The target is subunit III of a cbb3-type cytochrome c oxidase from a Sphingomonas species, YR710; the sequence shown may be only one domain of it. Such oxidases are respiratory enzymes that reduce oxygen in bacteria. All structures and outcomes described here were computed; none was measured in the laboratory.

Target sequence: MKNKQSPSPSGFHPSREPTHLTPTIMSRKTGWSVPYCSMMLTGARKVPLERAIIIYETTGAKMGPLKDATDAEIAALCHYAHGHSG

The binder is an antibody Fv, a heavy and a light variable domain. The starting design was: VH: EVHLVESGGALVKPGGSLKLSCAASGFDILRMETSWVRQTPDKRLEWVATISAYSGVTYYPDSVKGQFTISRDNAKNTLYLQMSSLKSEDTAMYYCSISSWIYGSYWGQGTSVTVSS VL: DVLMTQTPLSLPVSLGDQASISCKSSQSLLDSDVDSDLEWYLQKPGQSPKLLVYKVSERESGVPDRFSGSGSGTDFTLKISRVEAEDLGTYYCFQFYLDHGAFGGGTKLEIK

The predicted pose of the binder on its target:
């Protein structure tokens, strides 16, 4: 469901994720090198939770420990990570 | 709520320099791809700079490459645009914006830059 | 750089008319190595641009269903099925291809 609550500017909205996540797109969104992104996408490199949260925040993709999580569960983790980083 | 406020626009002589600021609230600017877009007096929109989330990789069109520098101060949650060697064609309203799958699309109200003798 | 060519420059309509705005990219947006997210913005007088459509055809939250985007490759269209007074303003397409972004030149939707 792509319906965002219209009057809330801070509402969770998955509308901006890439159509297809490639190493080049992931590199642009995260700022990490193309080879590093490629290794995570192919499974050649494990995706730790901190990196999985960044990938979700920047691309909408669910990787590593977040693969089977719901958007609500990940949104709670993103809120916690923002509070910790601040 | 997401809020972007640009400042620093001014009247500047040709060849001069100016630094614009964009104060952000409601999100951590480190975690978001953020951009500057300008609107010239003829109402054309021109993308002029982007900085990626986290690593801070910067992108510019050829028209301003070497002239403009996008940067951010994560502690102040503020985006900057350093402009140098200003020309009359740089006269515009300058907006900061985010485009984020979490937050959607947000623009500030803009800050006006005029380059004139 | 990518060039986005938008037509018409001015589109006079009567309220209730259908309106159609075209945007053509100098570079195909179907490249699988590039984000193909073609966007449409509306700017009303005195306001900042606001996103209407992303990913070619997806409406942003709060955007009425009379707005529809379509297209592929290099050719894209925004249609408004029944123009209302609140739809008046200037429309822009936008695409970020590889490491460069480009706006179309704008289409002013105005009353005849």
């Amino acid at each position: 469901m792509k319906n965002k609550q219209s009057p809330s500017p801070s509402g969770f909205h998955p509308s901006r994720e890439p159509t297809h996540l490639t190493p080049t797109i992931m590199s642009r969104k995260t700022g990490w090198s193309v080879p590093y992104c490629s290794m995570m996408l192919t499974g050649a490199r494990k995706v730790p939770l901190e990196r999985a949260i960044i990938i979700y925040e920047t691309t909408g993709a669910k990787m590593g420990p977040l693969k089977d999580a719901t958007d609500a569960e990940i949104a709670a983790l993103c809120h916690y990570a923002h509070g910790h980083s601040g | 709520e997401v809020h972007l406020v640009e400042s620093g626009g001014a009247l500047v002589k040709p060849g001069g320099s100016l630094k614009l600021s964009c104060a952000a609230s409601g999100f951590d600017i480190l975690r978001m791809e953020t951009s500057w877009v300008r609107q010239t007096p003829d109402k054309r929109l021109e993308w002029v700079a982007t900085i990626s989330a986290y690593s801070g990789v910067t992108y510019y069109p050829d028209s301003v490459k070497g002239q403009f520098t996008i940067s951010r101060d994560n502690a102040k949650n503020t985006l900057y645009l350093q402009m140098s060697s200003l020309k009359s064609e740089d006269t515009a309203m300058y907006y900061c914006s985010i485009s984020s799958w979490i937050y959607g699309s947000y623009w500030g109200q803009g800050t006006s830059v005029t380059v004139s003798s | 750089d990518v060039l986005m060519t938008q037509t018409p420059l001015s589109l006079p309509v009567s309220l209730g008319d259908q309106a159609s705005i075209s945007c053509k990219s100098s570079q195909s947006l179907l490249d699988s190595d590039v984000d193909s997210d073609l966007e449409w913005y509306l700017q009303k007088p005195g306001q900042s641009p606001k996103l209407l459509v992303y990913k070619v055809s997806e409406r942003e939250s709060g955007v009425p269903d009379r707005f529809s985007g379509s297209g592929s490759g290099t050719d894209f269209t925004l249609k408004i099925s029944r123009v209302e007074a609140e739809d008046l303003g200037t429309y822009y397409c936008f695409q970020f291809y590889l490491d460069h972004g480009a706006f179309g030149g704008g289409t002013k939707l105005e009353i005849k």

Residues are numbered sequentially along each chain. Binder residues are called heavy or light; the others belong to the target.

The site lies mainly on two stretches of the target, roughly Ser10 to Gly31 and Ile54 to Gly60. It mixes basic residues (Arg16, Arg28), acidic ones (Glu17, Glu57) and greasy or aromatic ones (Phe12, Pro14, Tyr56). In the starting model, heavy Trp101 in CDR-H3 lay across Phe12, Pro14, Arg16 and Tyr56. Heavy Glu33 paired with Arg28, heavy Arg31 with Glu57, and light Glu39 with Arg16. Heavy Tyr54 packed against Ile54 and Thr58 and hydrogen-bonded to Glu57. This design was the first baseline.

## Trial 1: heavy W101F + light V34G

The first trial joined a swap in CDR-H3 to one in CDR-L1. Due to W101F + V34G, the interaction was predicted to be undisturbed, and the baseline stayed. Heavy Trp101 had packed on a broad patch and hydrogen-bonded to the backbone of Tyr56 and Glu57. Phe101 lost those bonds and its contact with Phe12 and Pro14, but kept Arg16, Tyr56, Thr59 and Gly60 and added Pro18. Light residue 34 made no steady contact before or after. Keeping an aromatic ring at 101 may have been enough.

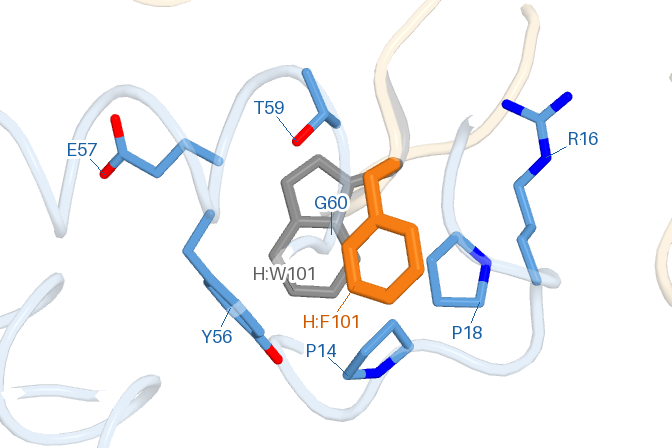
Heavy W101F beside target residues Arg16, Pro18 and Tyr56, with the old side chain in gray, the new one in orange and the target in blue. Only one of the repeated predictions is pictured each time, with dashes for its possible hydrogen bonds; the text goes by what most predictions agree on, which may be fewer bonds.

## Trial 2: heavy R31N + heavy S52Y

These swaps fell in CDR-H1 and CDR-H2. Binding by the R31N + S52Y variant was predicted to trail that of the baseline, which was kept. Heavy Arg31 had formed a salt bridge with Glu57, packed on His82 and hydrogen-bonded to Ser85; heavy Ser52 sat only near Arg28 and Gly31. The variant's model was too uncertain to read new contacts from. Asparagine carries no charge, so losing the pairing with Glu57 is a likely part of the cost, though Tyr52 may have contributed.

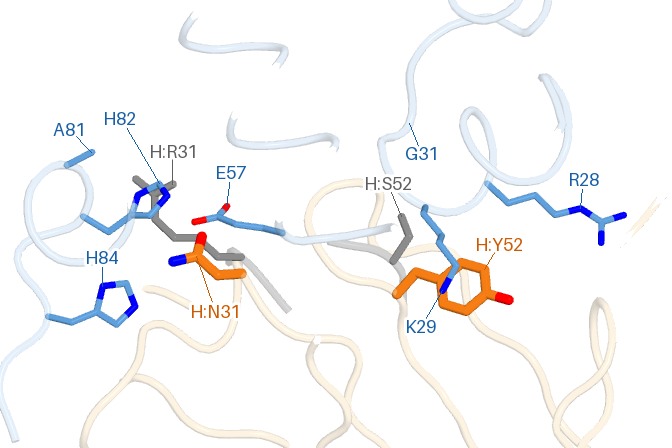
Heavy R31N and S52Y, with target residues Arg28, Gly31, Glu57 and His82.

## Trial 3: heavy A53I + heavy S99G

Here a CDR-H2 swap accompanied one in CDR-H3. The A53I + S99G substitution was predicted to reduce affinity for the target, so the baseline did not change. Heavy Ala53 had been a small residue close to Lys29, Thr30 and Thr58, and heavy Ser99 had hydrogen-bonded to Arg16. No reliable arrangement was predicted for the variant. Glycine has no side chain with which to hold Arg16, and isoleucine may have been too bulky at 53; the trial cannot separate the two.

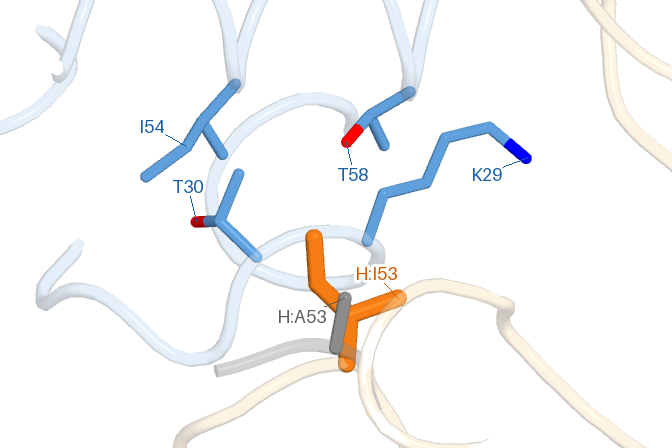
Heavy A53I, with target residues Lys29, Thr30, Ile54 and Thr58.

## Trial 4: light K55I + light S61Q

Both swaps were in CDR-L2. The modelled affinity of the K55I + S61Q variant, set against the baseline, came out even, and the baseline stayed. Light Lys55 had hydrogen-bonded to the backbone of Glu17; Ile55 packed on Pro18 and His20 instead. Light Ser61 had merely been near His13, whereas Gln61 packed on it and formed a hydrogen bond. The binder also shifted on the target, and heavy Trp101 lost Pro14 while gaining Ile25. The new light-chain contacts may have offset what was lost.

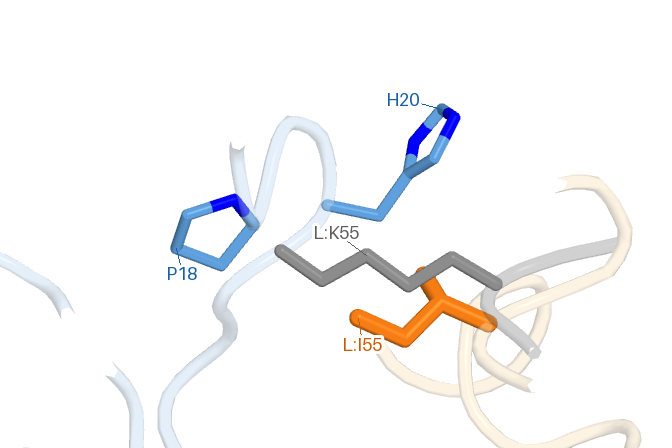
Light K55I, with target residues Pro18 and His20, the old binder laid onto the new pose.

## Trial 5: heavy S55G + light V34G

The V34G swap returned, now beside one in CDR-H2. Introduced into the binder, S55G + V34G gave a predicted affinity that was conserved; nothing was carried forward. Heavy Ser55 had packed on Gly31, while Gly55 formed a backbone-to-backbone hydrogen bond with Thr30. Light residue 34 again had no steady contact. Elsewhere, heavy Ser99 lost its bond to Arg16, but heavy Trp101 gained bonds to the backbone of Arg16 and Glu17. These exchanges may roughly have balanced.

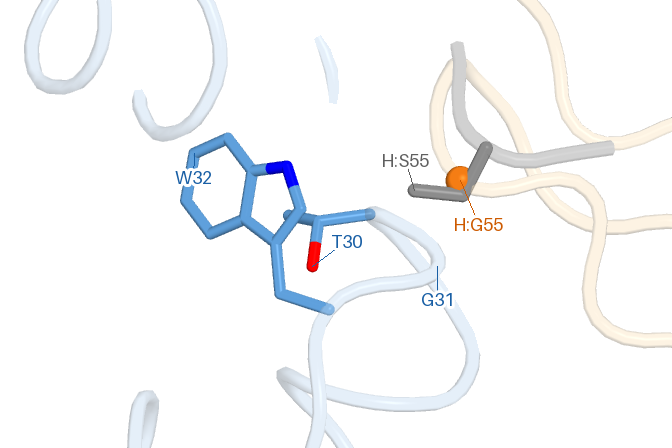
Heavy S55G, with target residues Thr30, Gly31 and Trp32.

## Trial 6: heavy E33D + heavy Y54N + light D37G

This trial touched CDR-H1, CDR-H2 and CDR-L1 together. Due to E33D + Y54N + D37G, the interaction was predicted to be severely undermined, and the baseline stood. Heavy Glu33 had paired with Arg28, and heavy Tyr54 had packed on Ile54 and Thr58 and bonded to Glu57. Light Asp37 had no steady contact. The new contacts could not be modelled with confidence. Asparagine lacks tyrosine's aromatic ring, which may account for much of the large loss, but no single swap can be blamed.

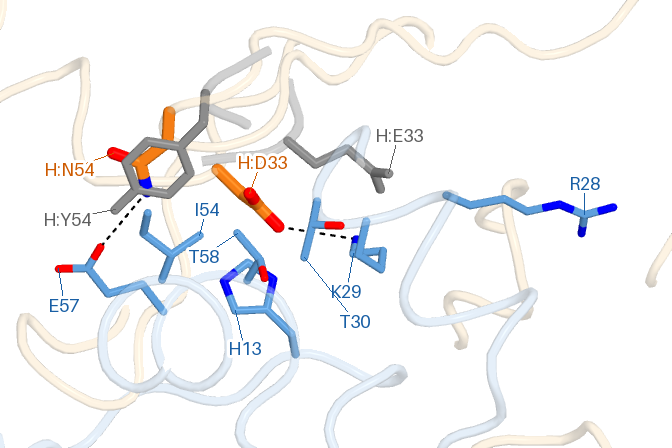
Heavy Y54N and E33D, with target residues Arg28, Ile54, Glu57 and Thr58.

## Trial 7: heavy Y54G + heavy Y59N + light F96S

Three aromatic residues were replaced, two in CDR-H2 and one in CDR-L3. Binding by the Y54G + Y59N + F96S variant was predicted to trail that of the baseline by a wide margin, so the baseline was retained. Heavy Tyr54 had served Ile54, Thr58 and Glu57, while heavy Tyr59 and light Phe96 had both packed on Arg28. The replacements had no dependable modelled position. Removing so much aromatic surface at once probably hurt, but the share of each swap is unknown.

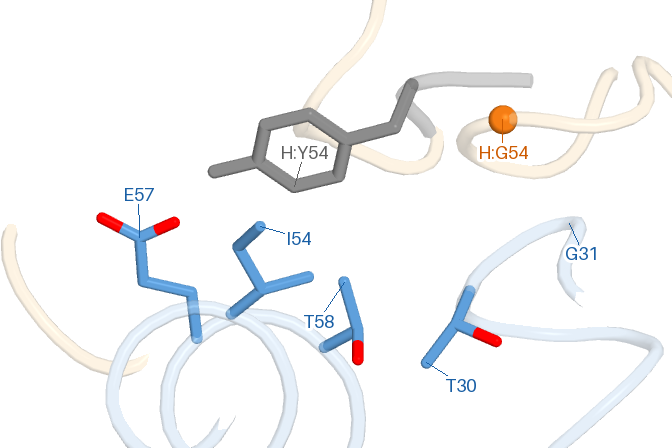
Heavy Y54G, with target residues Thr30, Gly31, Ile54, Glu57 and Thr58.

## Trial 8: heavy E33D + light Y54F

E33D came back, this time with a light-chain framework swap. The E33D + Y54F substitution was predicted to reduce affinity for the target, and the baseline remained. Heavy Glu33 had held Arg28 through a salt bridge; light Tyr54 had packed on Ser15. The prediction gave no firm picture of either replacement. Aspartate keeps the charge but is shorter, so it may have reached Arg28 less well. Phenylalanine's missing hydroxyl could also have mattered.

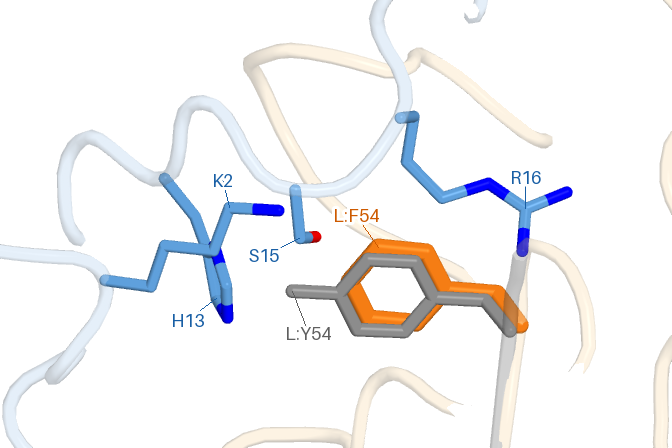
Light Y54F, with target residues His13, Ser15 and Arg16, the variant laid onto the earlier design's pose.

## Trial 9: heavy S99D + light S32Y

One swap lay in CDR-H3 and the other in CDR-L1. The predicted affinity of the S99D + S32Y variant, set against the baseline, came out ahead, and this variant became the new baseline. Heavy Ser99 had hydrogen-bonded to Arg16; Asp99 formed a salt bridge with it. Light Ser32 had only been near His20 and Thr22, whereas Tyr32 packed on Thr22. A negative charge suits the positive Arg16, and the larger tyrosine covers more surface. The gain belongs to the pair.

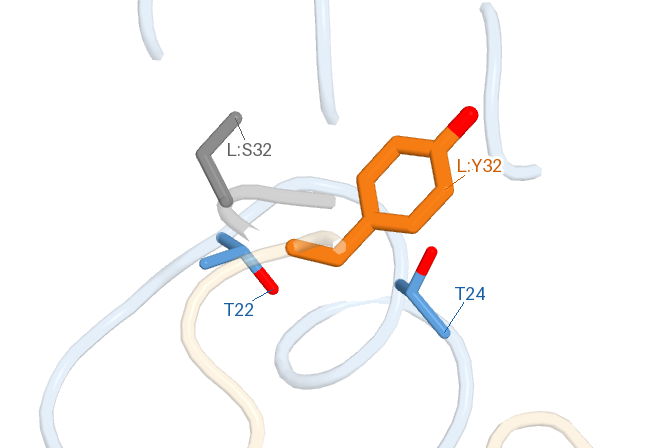
Light S32Y, with target residues Thr22 and Thr24, the old binder laid onto the new pose.

## Trial 10: heavy S55F + heavy I102G + light D37E

Against the new baseline, swaps were made in CDR-H2, CDR-H3 and CDR-L1. Introduced into the binder, S55F + I102G + D37E gave a predicted affinity that was compromised, and the baseline was kept. Phe55 gave up serine's hydrogen bond to the backbone of Thr30 but packed on Gly31 and Trp32. Light Glu37 kept the salt bridge that Asp37 had made with Arg28, and also packed on Ile25. Heavy Ile102 had packed on Phe12 and Glu57, and Gly102 did not. That lost greasy side chain is a plausible cause, though not an isolated one.

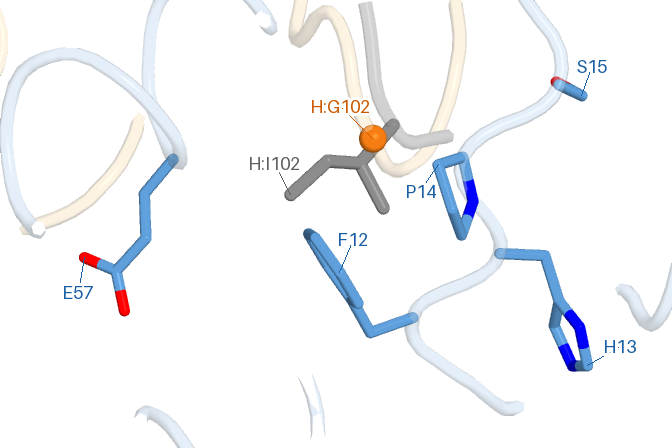
Heavy I102G, with target residues Phe12, His13, Pro14, Ser15 and Glu57.

## Trial 11: heavy S55R + heavy S100G

CDR-H2 and CDR-H3 each took one swap. Due to S55R + S100G, the interaction was predicted to be undermined, leaving the baseline in place. Arg55 exchanged serine's bond to the backbone of Thr30 for one to the backbone of Gly31, and packed on Gly31 and Trp32. Heavy Ser100 had only been near Ser15 and Arg16, and Gly100 touched nothing steadily. Meanwhile heavy Trp101 lost Pro14, Tyr56 and Gly60 and gained Ile25 and Lys29. That disturbed aromatic packing may explain the drop better than the contacts at 55.

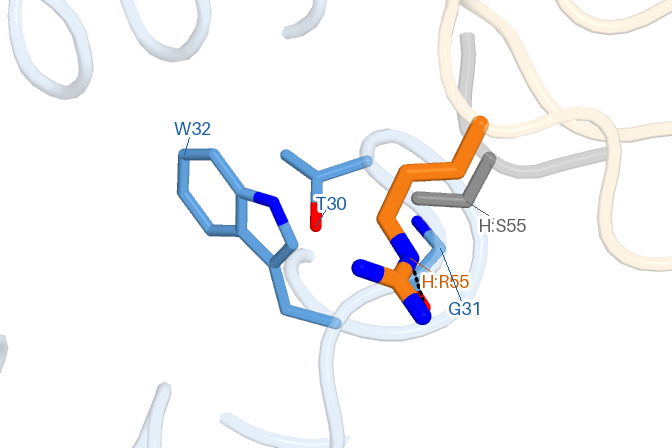
Heavy S55R, with target residues Thr30, Gly31 and Trp32.

## Trial 12: heavy S52I + heavy W101F + light F96S

Two earlier swaps, W101F and F96S, reappeared alongside a new one in CDR-H2. Binding by the S52I + W101F + F96S variant was predicted to surpass that of the baseline, and it became the new baseline. Heavy Ser52 had only been near Thr30, but Ile52 packed on it. Phe101 lost tryptophan's hydrogen bonds yet kept Pro14, Arg16, Pro18 and Tyr56, and added Glu17. Light Ser96 dropped phenylalanine's packing on Arg28, while the backbone of light Leu98 gained a hydrogen bond to that residue. Ile52's greasy contact may have helped, but the three swaps were not separated.

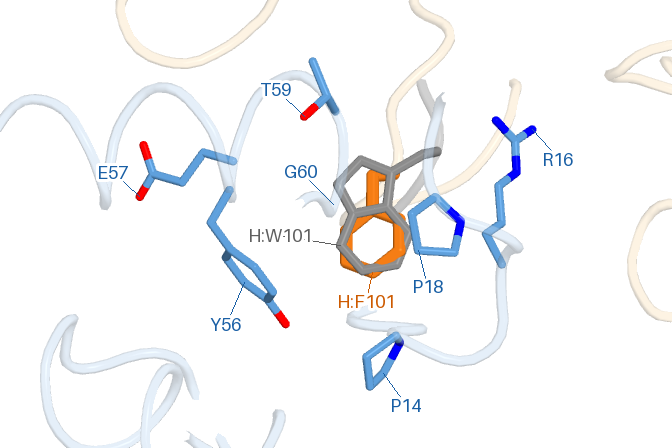
Heavy W101F, with target residues Pro14, Arg16, Pro18, Tyr56 and Thr59.

## Trial 13: heavy S100R + heavy F101E

Neighbouring CDR-H3 residues were exchanged for charged ones. The S100R + F101E substitution was predicted to reduce affinity for the target drastically, and the baseline held. The backbone of heavy Ser100 had hydrogen-bonded to Arg16, while heavy Phe101 had packed on Pro14, Arg16, Pro18 and Tyr56. The variant yielded no model firm enough to show what replaced them. Glutamate cannot supply phenylalanine's aromatic packing, and Arg100 brings a positive charge towards Arg16; either could have contributed.

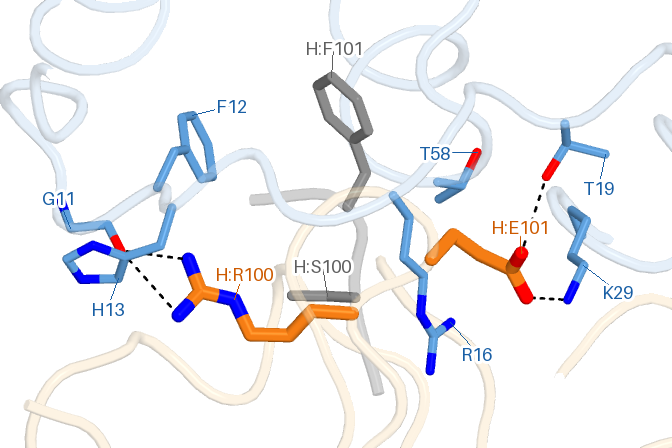
Heavy F101E and S100R, with target residues Phe12, His13, Arg16 and Lys29.

## Trial 14: heavy T50D + heavy Y106Q

The swaps were in CDR-H2 and CDR-H3. The modelled affinity of the T50D + Y106Q variant, set against the baseline, came out behind, so the baseline stayed. Heavy Thr50 had only been near Arg28, and Asp50 made a salt bridge with it. Heavy Tyr106 had been close to Gly11, and Gln106 had no steady contact. Light Leu98 also stopped packing on Thr24. The contacts do not clearly explain the loss; Arg28 already had heavy Glu33 as a partner, so a second acid may have added little.

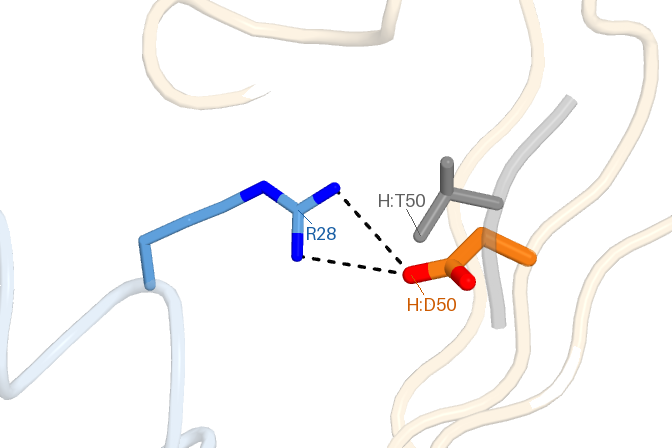
Heavy T50D, with target residue Arg28.

## Trial 15: heavy Y106R + light E60F

Position 106 was changed again, together with a CDR-L2 residue. Introduced into the binder, Y106R + E60F gave a predicted affinity that was conserved, and the baseline was unchanged. Arg106 made no steady contact. Light Glu60 had formed a salt bridge with Arg16; Phe60 packed on Ser15 instead. Heavy Ile102 also lost its packing on Glu57. Heavy Asp99 was another acidic partner for Arg16, which may be why losing Glu60 was tolerated.

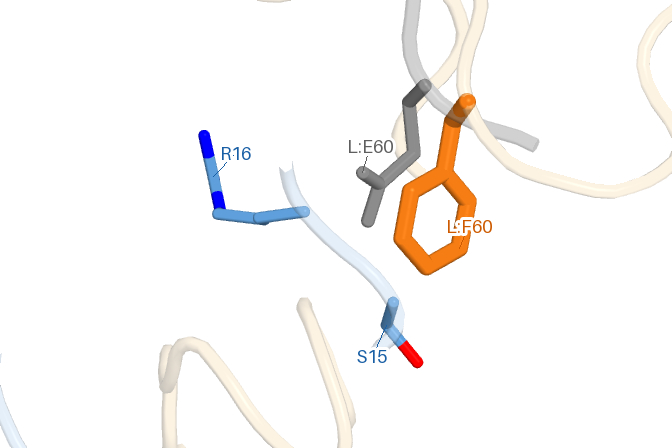
Light E60F, with target residues Ser15 and Arg16.

## Trial 16: heavy I52L + heavy S55Y

Both swaps were in CDR-H2. Due to I52L + S55Y, the interaction was predicted to be undisturbed, and the baseline carried on. Heavy Ile52 had packed on Thr30, while Leu52 merely sat nearby. Tyr55 gave up serine's bond to the backbone of Thr30, but packed on Trp32 and Ile54 and hydrogen-bonded to Arg51. The tyrosine's new contacts may have made up for those lost.

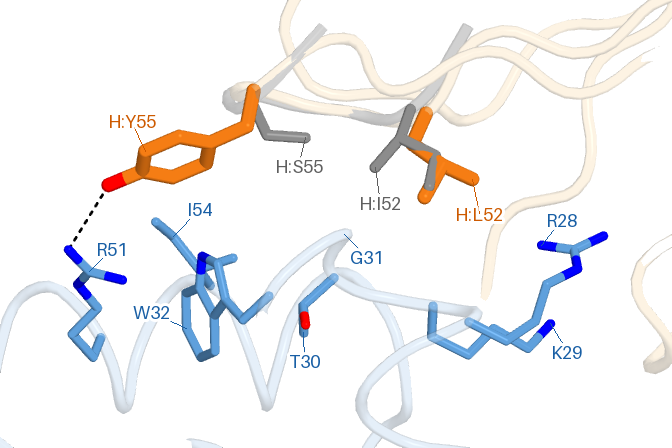
Heavy S55Y and I52L, with target residues Thr30, Trp32, Arg51 and Ile54.

## Trial 17: heavy G26S + heavy D99N + light Y54R

This trial changed CDR-H1, CDR-H3 and the light-chain framework. Binding by the G26S + D99N + Y54R variant was predicted to trail that of the baseline, which was kept. Heavy Gly26 had been near Ser10, and Ser26 lay near Pro7. Heavy Asp99 had paired with Arg16, but Asn99 made no steady contact. Light Tyr54 had packed on Arg16 and Glu17 and bonded to the backbone of Glu17; Arg54 instead put a second positive charge close to Arg16. The binder shifted as well. Poorer charge matching at Arg16 is a reasonable explanation, without dividing the blame.

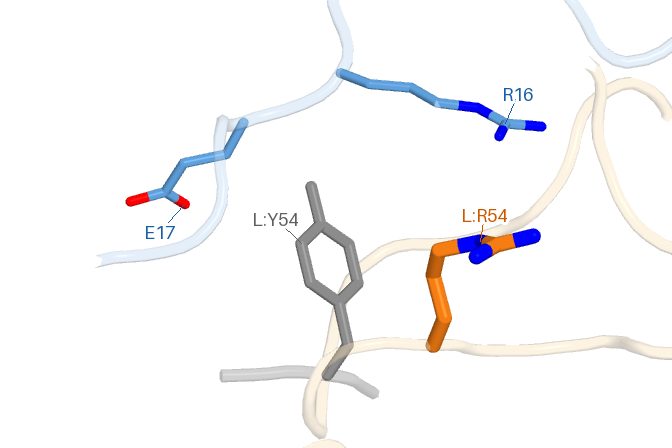
Light Y54R, with target residues Arg16 and Glu17.

## The design that remained

The best design overall was the variant from Trial 12. It carried heavy S52I, S99D and W101F with light S32Y and F96S, and was predicted to bind far better than the start, through an interface modelled with moderate confidence.

Final design: VH: EVHLVESGGALVKPGGSLKLSCAASGFDILRMETSWVRQTPDKRLEWVATIIAYSGVTYYPDSVKGQFTISRDNAKNTLYLQMSSLKSEDTAMYYCSIDSFIYGSYWGQGTSVTVSS VL: DVLMTQTPLSLPVSLGDQASISCKSSQSLLDYDVDSDLEWYLQKPGQSPKLLVYKVSERESGVPDRFSGSGSGTDFTLKISRVEAEDLGTYYCFQSYLDHGAFGGGTKLEIK

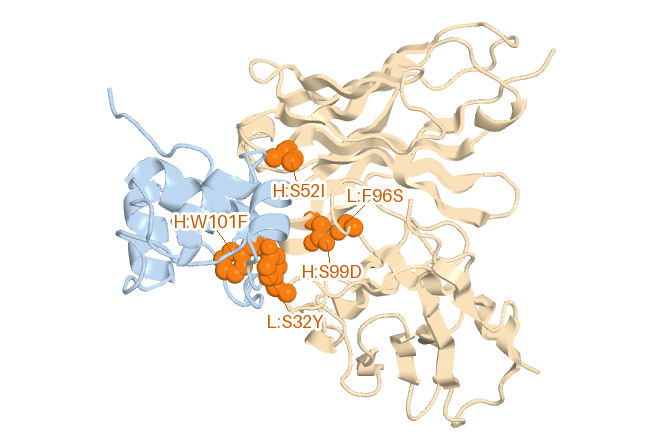
The whole final complex, with the target in pale blue, the binder in pale orange and the side chains that differ from the start as orange spheres.

## What this target wants from a binder

The predictions favored acids facing the target's basic residues. At Arg16, heavy Asp99 was part of a gain, while glycine and asparagine there belonged to losing variants. Light Glu60 also paired with Arg16, yet its loss was tolerated. At Arg28, heavy Glu33 looked worth keeping: aspartate appeared in two losing combinations. An additional acid at heavy 50 did not help.

They also favored an aromatic side chain at heavy 101, against Pro14, Arg16, Pro18 and Tyr56. Phenylalanine served at least as well as tryptophan in the combinations tried, while glutamate came with a collapse. Heavy Tyr54, which reaches Ile54 and Glu57, is best left alone, since both variants that lost it fell far behind. A greasy residue at heavy 102 and a positive charge at heavy 31, facing Glu57, also seem wise, each on the evidence of one mixed trial.

Other positions were more forgiving. Heavy 52 accepted isoleucine or leucine, and heavy 55 accepted glycine or tyrosine, though phenylalanine and arginine there sat in losing variants. Above all, the predictions advise against placing positive charge beside Arg16 or stripping away several aromatics at once. Because every trial combined swaps, these are leanings to test one residue at a time.